A nanobody against a MarR family regulator

The target is a MarR family winged helix-turn-helix transcriptional regulator from Alphaproteobacteria.

Target sequence: MNDPSSRDAETASLLRQAVGTLSRRLRQAGKSQGDPQEGPVSLAGLSVLARLHRGGARTPSALAIEEHMQPQSLTRVLAALEEKGFISRSADPADRRQVLVRLTEDGTALLREEARRRDEWLRSALATLSPTERDLLRLAAGLMLDLDARTG

Starting nanobody: QVQLAESGGGLVQAGGSLRLSCAASGRTLTTFRQGWFRQAPGKERDFVAGILVDSGITYYADSVKGRFTITRDNYKNTLYLQMDSLKPEDTAVYYCKGAYYDDEVGLVEQVWGQGTLVTVSS

Computed backbone of the complex, before any changes:
Amino acid sequence: MNDPSSRDAETASLLRQAVGTLSRRLRQAGKSQGDPQEGPVSLAGLSVLARLHRGGARTPSALAIEEHMQPQSLTRVLAALEEKGFISRSADPADRRQVLVRLTEDGTALLREEARRRDEWLRSALATLSPTERDLLRLAAGLMLDLDARTG
Amino acid sequence: QVQLAESGGGLVQAGGSLRLSCAASGRTLTTFRQGWFRQAPGKERDFVAGILVDSGITYYADSVKGRFTITRDNYKNTLYLQMDSLKPEDTAVYYCKGAYYDDEVGLVEQVWGQGTLVTVSS
């Protein structure tokens, strides 16, 4: 029973399970011992900060589209980020009626520290693997990122 | 930021060959992954070939295996796709894609080129 259609179904199930399991483990690794806070911002907040780092200043409406968020949800996320000093707002020089959201130095520092924290467990787990196994995971991660880009 | 620029596309007869180039500028690409994708008229963008920069491991879509070869010149920071035994079905806009690790903030960044058209006539 190794026809291509059956193998694809099995592979899809394995990928779904592996992604779910790893995602849960990474969320747990982000928590401080004895601290109920996972970090200073939500996962949606970190996603917004990452987008601002990658692509620069944006209007809130562009961010909502890019992050696939309802405008009201994005507004709450931006308010929390601004309150903590991770973003700032300013008038768009090209269109004074528009507001641009920008990443601050504190926001960049947060991205760096949150990535370090979340990856700490995974880096230690990778250290227990052979070089071949690490290369296989590196290839697999790249393919998974390509899957997202393929279908949009 | 990293910027990617493809070149080498054009019109070629079935059975012919072309070599695509993808030059990177801006930040130097890390040892992460690069690849080629293509989009035929009215279709989704499909994977063609990829390379892990640090290990040199290459991989291909089944439709191009044995006909296309991906290589990289690390000195010139340029990715290549040698396309041999071209078929009309290979007609598409070809895009290069880079993925690199931004160690400043611990993020993976994906970058696309603007594309180069390959037309294979029968």

The site comprises helical stretches of the target at A50 to G55, T108 to A115 and R138 to A149, plus the tail from R150 to G152. Numbering is sequential along each chain and follows no antibody scheme. All structures and outcomes here are computed, not measured. Each mutant is made from, and compared with, the best design so far, called the reference.

Problem. In the binder's CDR2, D54 forms a salt bridge with target R138. What does D54->G do?

Solution. It is predicted to weaken binding, so the reference stands. The mutant cannot be placed reliably on the target, but losing the charge pair and loosening the loop are plausible causes.

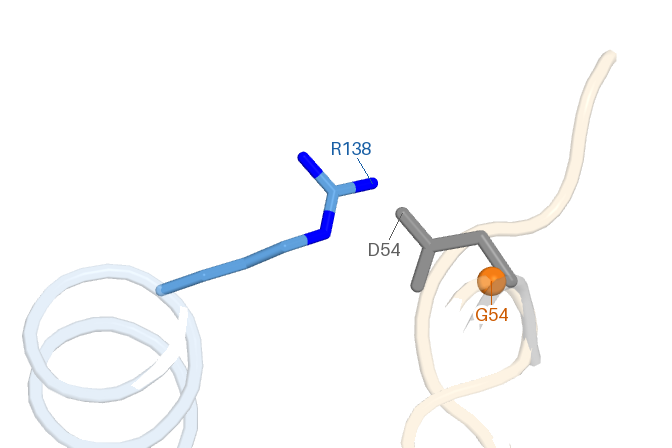
D54->G near target R138, with the mutant laid onto the reference pose (old side chain gray, new orange, target residues blue). These views use one predicted model apiece and draw its polar contacts as dashes; only those that persist from model to model count as bonds in the text.

Problem. Binder L107 in CDR3 rests against target A50, while binder Q110 grazes target L145 and D146. How do L107->Y and Q110->I fare together?

Solution. The pair is predicted to be harmless but no better, and is not kept. Y107 packs against and hydrogen-bonds to target R54, I110 only brushes L145, and binder E104 gains a salt bridge to target R112. The new contacts may simply offset the old.

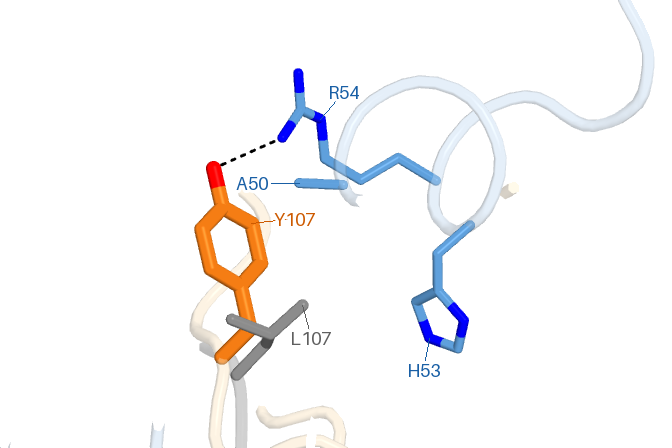
L107->Y with target A50, H53 and R54.

Problem. Binder V108 in CDR3 just reaches target L145. Does the extra carbon of V108->I matter?

Solution. The modelled interface improves, and this mutant becomes the reference. I108 still touches L145 only lightly, while binder F32 gains packing on target G142. A subtle settling is possible, though the local contacts offer little explanation.

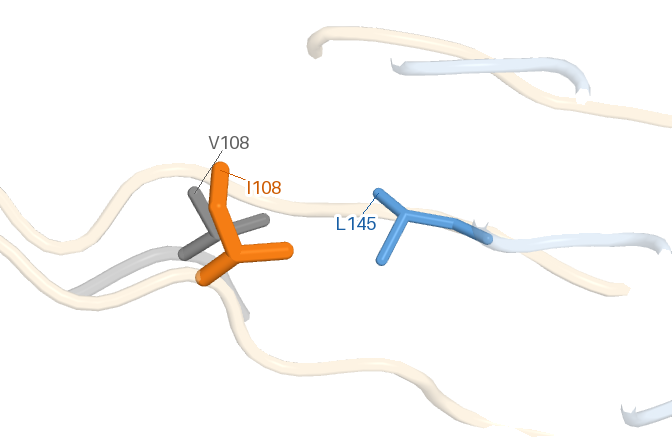
V108->I with target L145.

Problem. Binder E104 in CDR3 shares a backbone hydrogen bond with target R112. What follows from E104->D?

Solution. The mutant scores far below the reference and is dropped. D104 keeps the hydrogen bond and even adds a salt bridge to R112, so the contacts do not explain the loss. A conservative mutation can carry a large predicted cost.

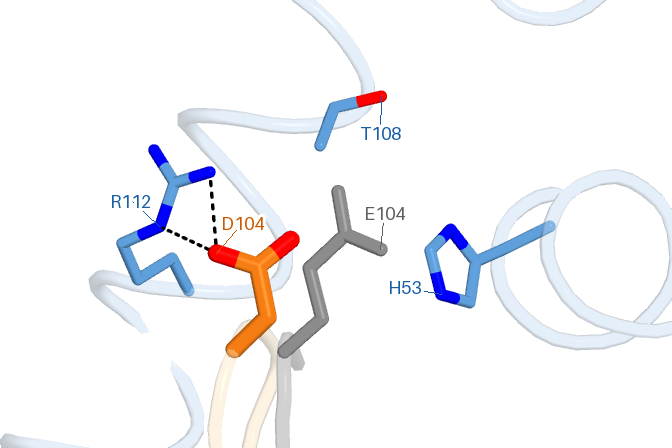
E104->D with target H53, T108 and R112.

Problem. Binder L52 in CDR2 lies against target L139, and binder V105 in CDR3 against target H53 and L111. What about L52->M with V105->D?

Solution. Together they are expected to hurt, and neither is kept. M52 touches target R138 and L139. D105 hydrogen-bonds to H53 and pairs with target R112 but leaves L111, and binder D102 loses its hydrogen bond to H53. A charge may suit this partly nonpolar spot poorly, although either mutation could be responsible.

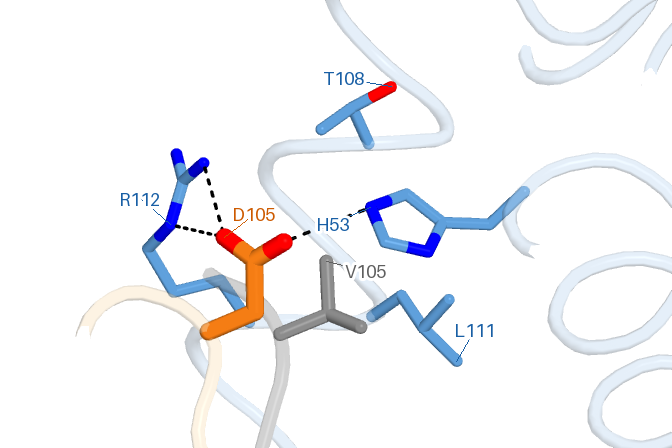
V105->D with target H53, T108, L111 and R112.

Problem. Binder R27 in CDR1 skims target H53, and binder V105 sits on target H53 and L111. How does R27->W with V105->L compare?

Solution. The modelled interface deteriorates, leaving the reference in place. W27 finds no lasting contact, and L105 keeps valine's partners. Binder D102 loses its hydrogen bond to H53, and binder E104 trades its backbone bond to target R112 for a salt bridge. Leucine's bulk may displace the loop, but its effect is not isolated.

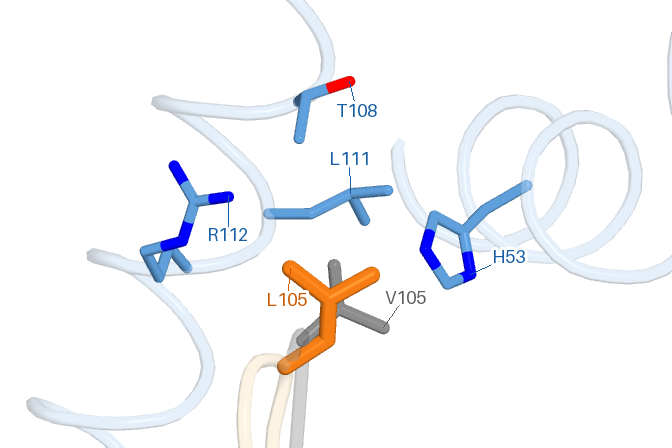
V105->L with target H53, T108, L111 and R112.

Problem. Binder F32 in CDR1 packs against target R138 and G142. What does adding a hydroxyl through F32->Y do?

Solution. It is predicted to be harmful, so F32 stays. Y32 hydrogen-bonds to the backbone of R138 but leaves G142, and binder K97 loses its bond to the backbone of target L145. Accommodating the hydroxyl probably disturbs a close fit against the helix.

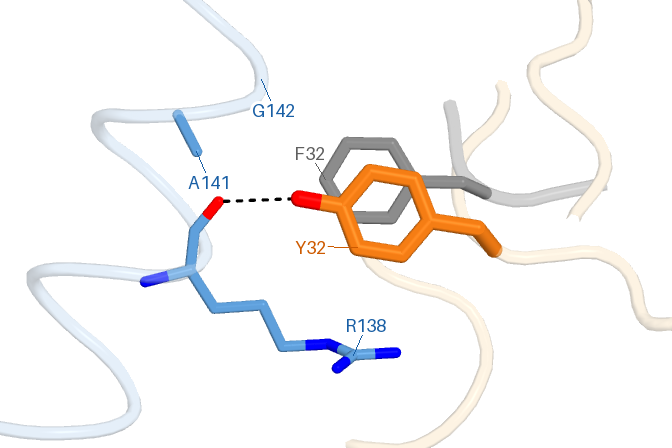
F32->Y with target R138, A141 and G142.

Problem. Binder R27 has only its glancing contact with target H53. What happens with R27->Y alone?

Solution. The mutant scores level with the reference and is not adopted. Y27 makes no stable contact with the target, suggesting that arginine's light touch contributes little.

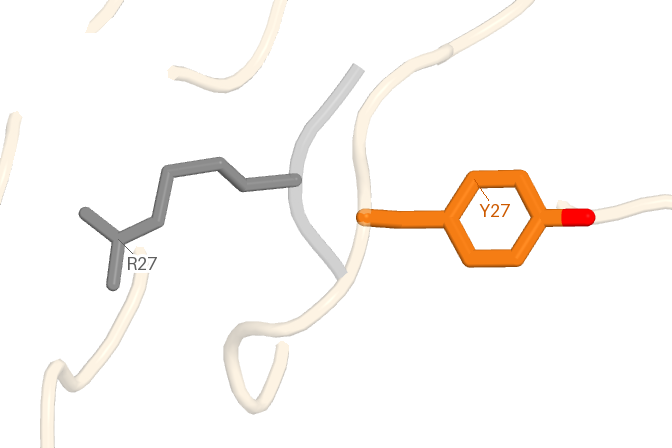
R27->Y, with the reference laid onto the mutant's pose and no target residue close enough to draw.

Problem. Binder A99 in CDR3 has no consistent partner on the target. Does A99->I change anything?

Solution. It is predicted to strengthen binding and joins I108 in the new reference. Both isoleucines now pack on target L145, and binder R45 hydrogen-bonds to the backbone of target G152. The larger side chain probably fills a gap, forming a small hydrophobic cluster.

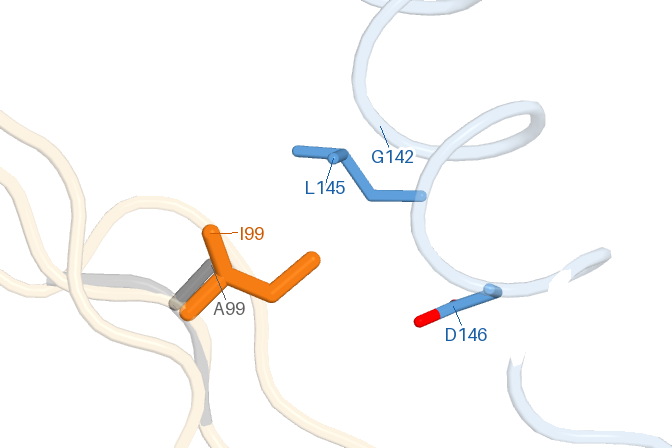
A99->I with target G142, L145 and D146.

Problem. Binder R33 in CDR1 lies along target G142, L143 and D146, forming a salt bridge with the aspartate. What is the effect of R33->L?

Solution. This mutant scores below the reference and is set aside. L33 retains only G142, while binder F37, R45 and K97 each lose a contact. Leucine can neither reach as far nor pair with an acid, which likely accounts for the decline.

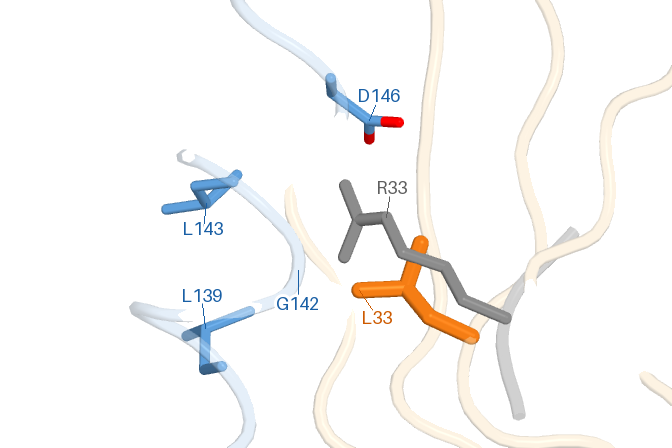
R33->L with target L139, G142, L143 and D146.

Problem. Binder D103 in CDR3 makes no sustained contact with the target. What comes of D103->S?

Solution. Predicted binding is essentially unchanged, and the reference stays. S103 also lacks a partner, while binder R45 shifts from target G152 to A149 and T151. The charge at 103 appears dispensable.

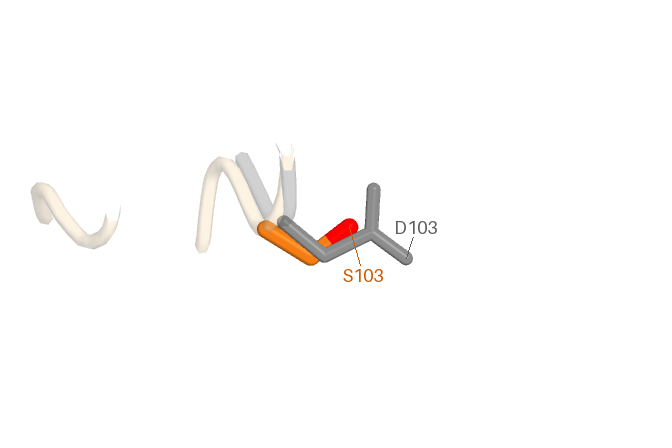
D103->S, with no target residue close enough to draw.

Problem. Binder Q34 in CDR1 has no steady partner on the target, and binder L52 rests on target L139. How do Q34->E and L52->E fare?

Solution. The pair is predicted to be helpful, and both enter the reference. E52 keeps the L139 contact and adds a salt bridge to target R138. Binder I57 also settles on L139, though binder R45 loses its bond to target G152. Glutamate plausibly packs with its stem while pairing with its tip, but neither mutation is tested alone.

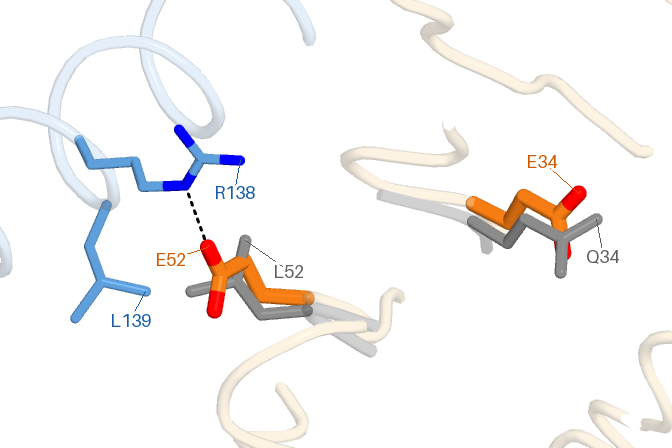
L52->E and Q34->E with target R138 and L139.

Problem. Binder Y59 in CDR2 leans on target L143. What does Y59->E bring?

Solution. The modelled interface is about as good as before, so Y59 remains. E59 forms a salt bridge with target R150, but binder E52 loses its bridge to target R138, and binder R33 comes near the like charge of R150. Gains and losses seem to cancel.

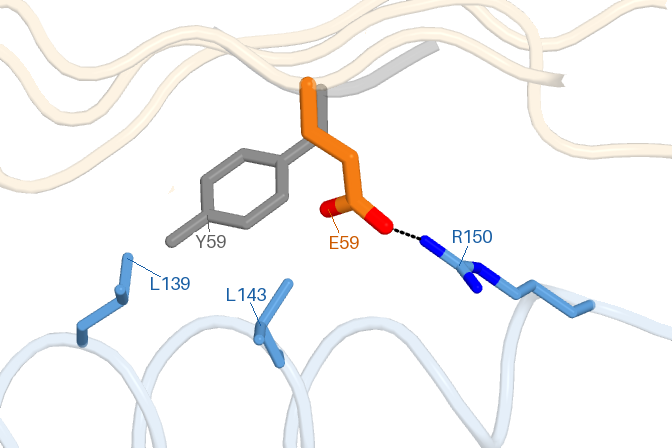
Y59->E with target L139, L143 and R150.

Problem. Binder R33 now packs on target G142 and D146, still with its salt bridge. What about R33->Y?

Solution. The mutation is expected to hurt and is not kept. Y33 touches and hydrogen-bonds to D146, while binder K97 loses its bond to the backbone of target L145. As with leucine, the missing positive charge is a likely cause.

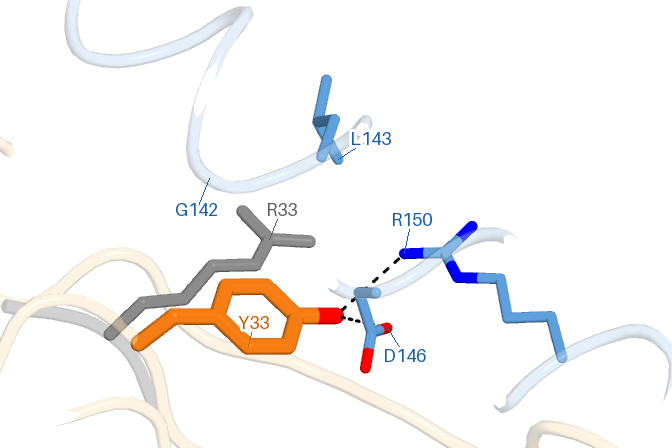
R33->Y with target G142, L143, D146 and R150.

Problem. Binder R33 meets target G142 and D146, and binder D102 in CDR3 packs against and hydrogen-bonds to target H53. What do R33->W and D102->H do together?

Solution. They are predicted to weaken binding greatly, and the reference holds. No trustworthy pose emerges, so new contacts cannot be read. Disrupting two polar anchors at once may be the reason, but the blame cannot be divided.

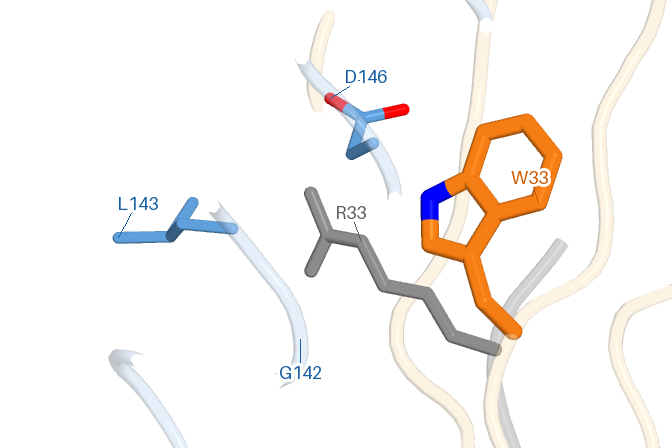
R33->W with target G142, L143 and D146.

The best design carries V108->I, A99->I, Q34->E and L52->E, and it scores far above the start, with a confidently predicted interface.

Final sequence: QVQLAESGGGLVQAGGSLRLSCAASGRTLTTFREGWFRQAPGKERDFVAGIEVDSGITYYADSVKGRFTITRDNYKNTLYLQMDSLKPEDTAVYYCKGIYYDDEVGLIEQVWGQGTLVTVSS

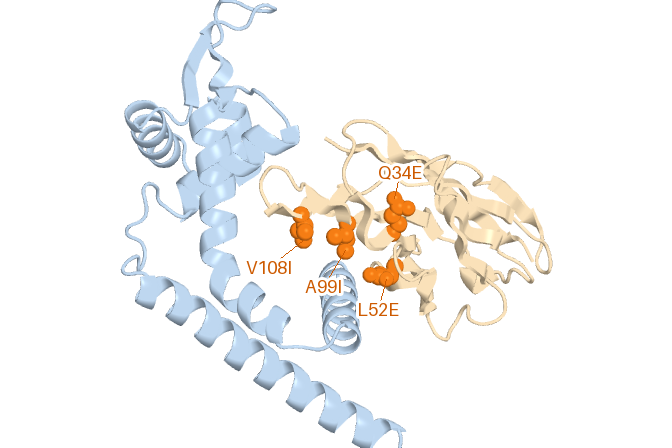
The final complex, with the target pale blue, the binder pale orange and side chains that differ from the start as orange spheres.

The predictions favor a binder that matches the charges along the target's last helix and tail. Binder R33 and K97 pair with target D146, binder D54 and E52 with target R138, and binder D46 with target R150, although the benefit of E52 is seen only alongside E34. They also favor close nonpolar packing, with binder F32 over target R138 and G142 and isoleucines at binder 99 and 108 against target L145. Around target H53, L111 and R112, they favor keeping binder D102, E104 and V105.

They disfavor neutral replacements for binder R33, glycine at 54, tyrosine at 32 and especially aspartate at 104. Changes at 102 and 105 look risky, though they appear only in double mutants, while 27, 59 and 103 each tolerate a substitution. A new hydrogen bond or salt bridge is no assurance of better predicted binding, so weigh it against the contacts it displaces.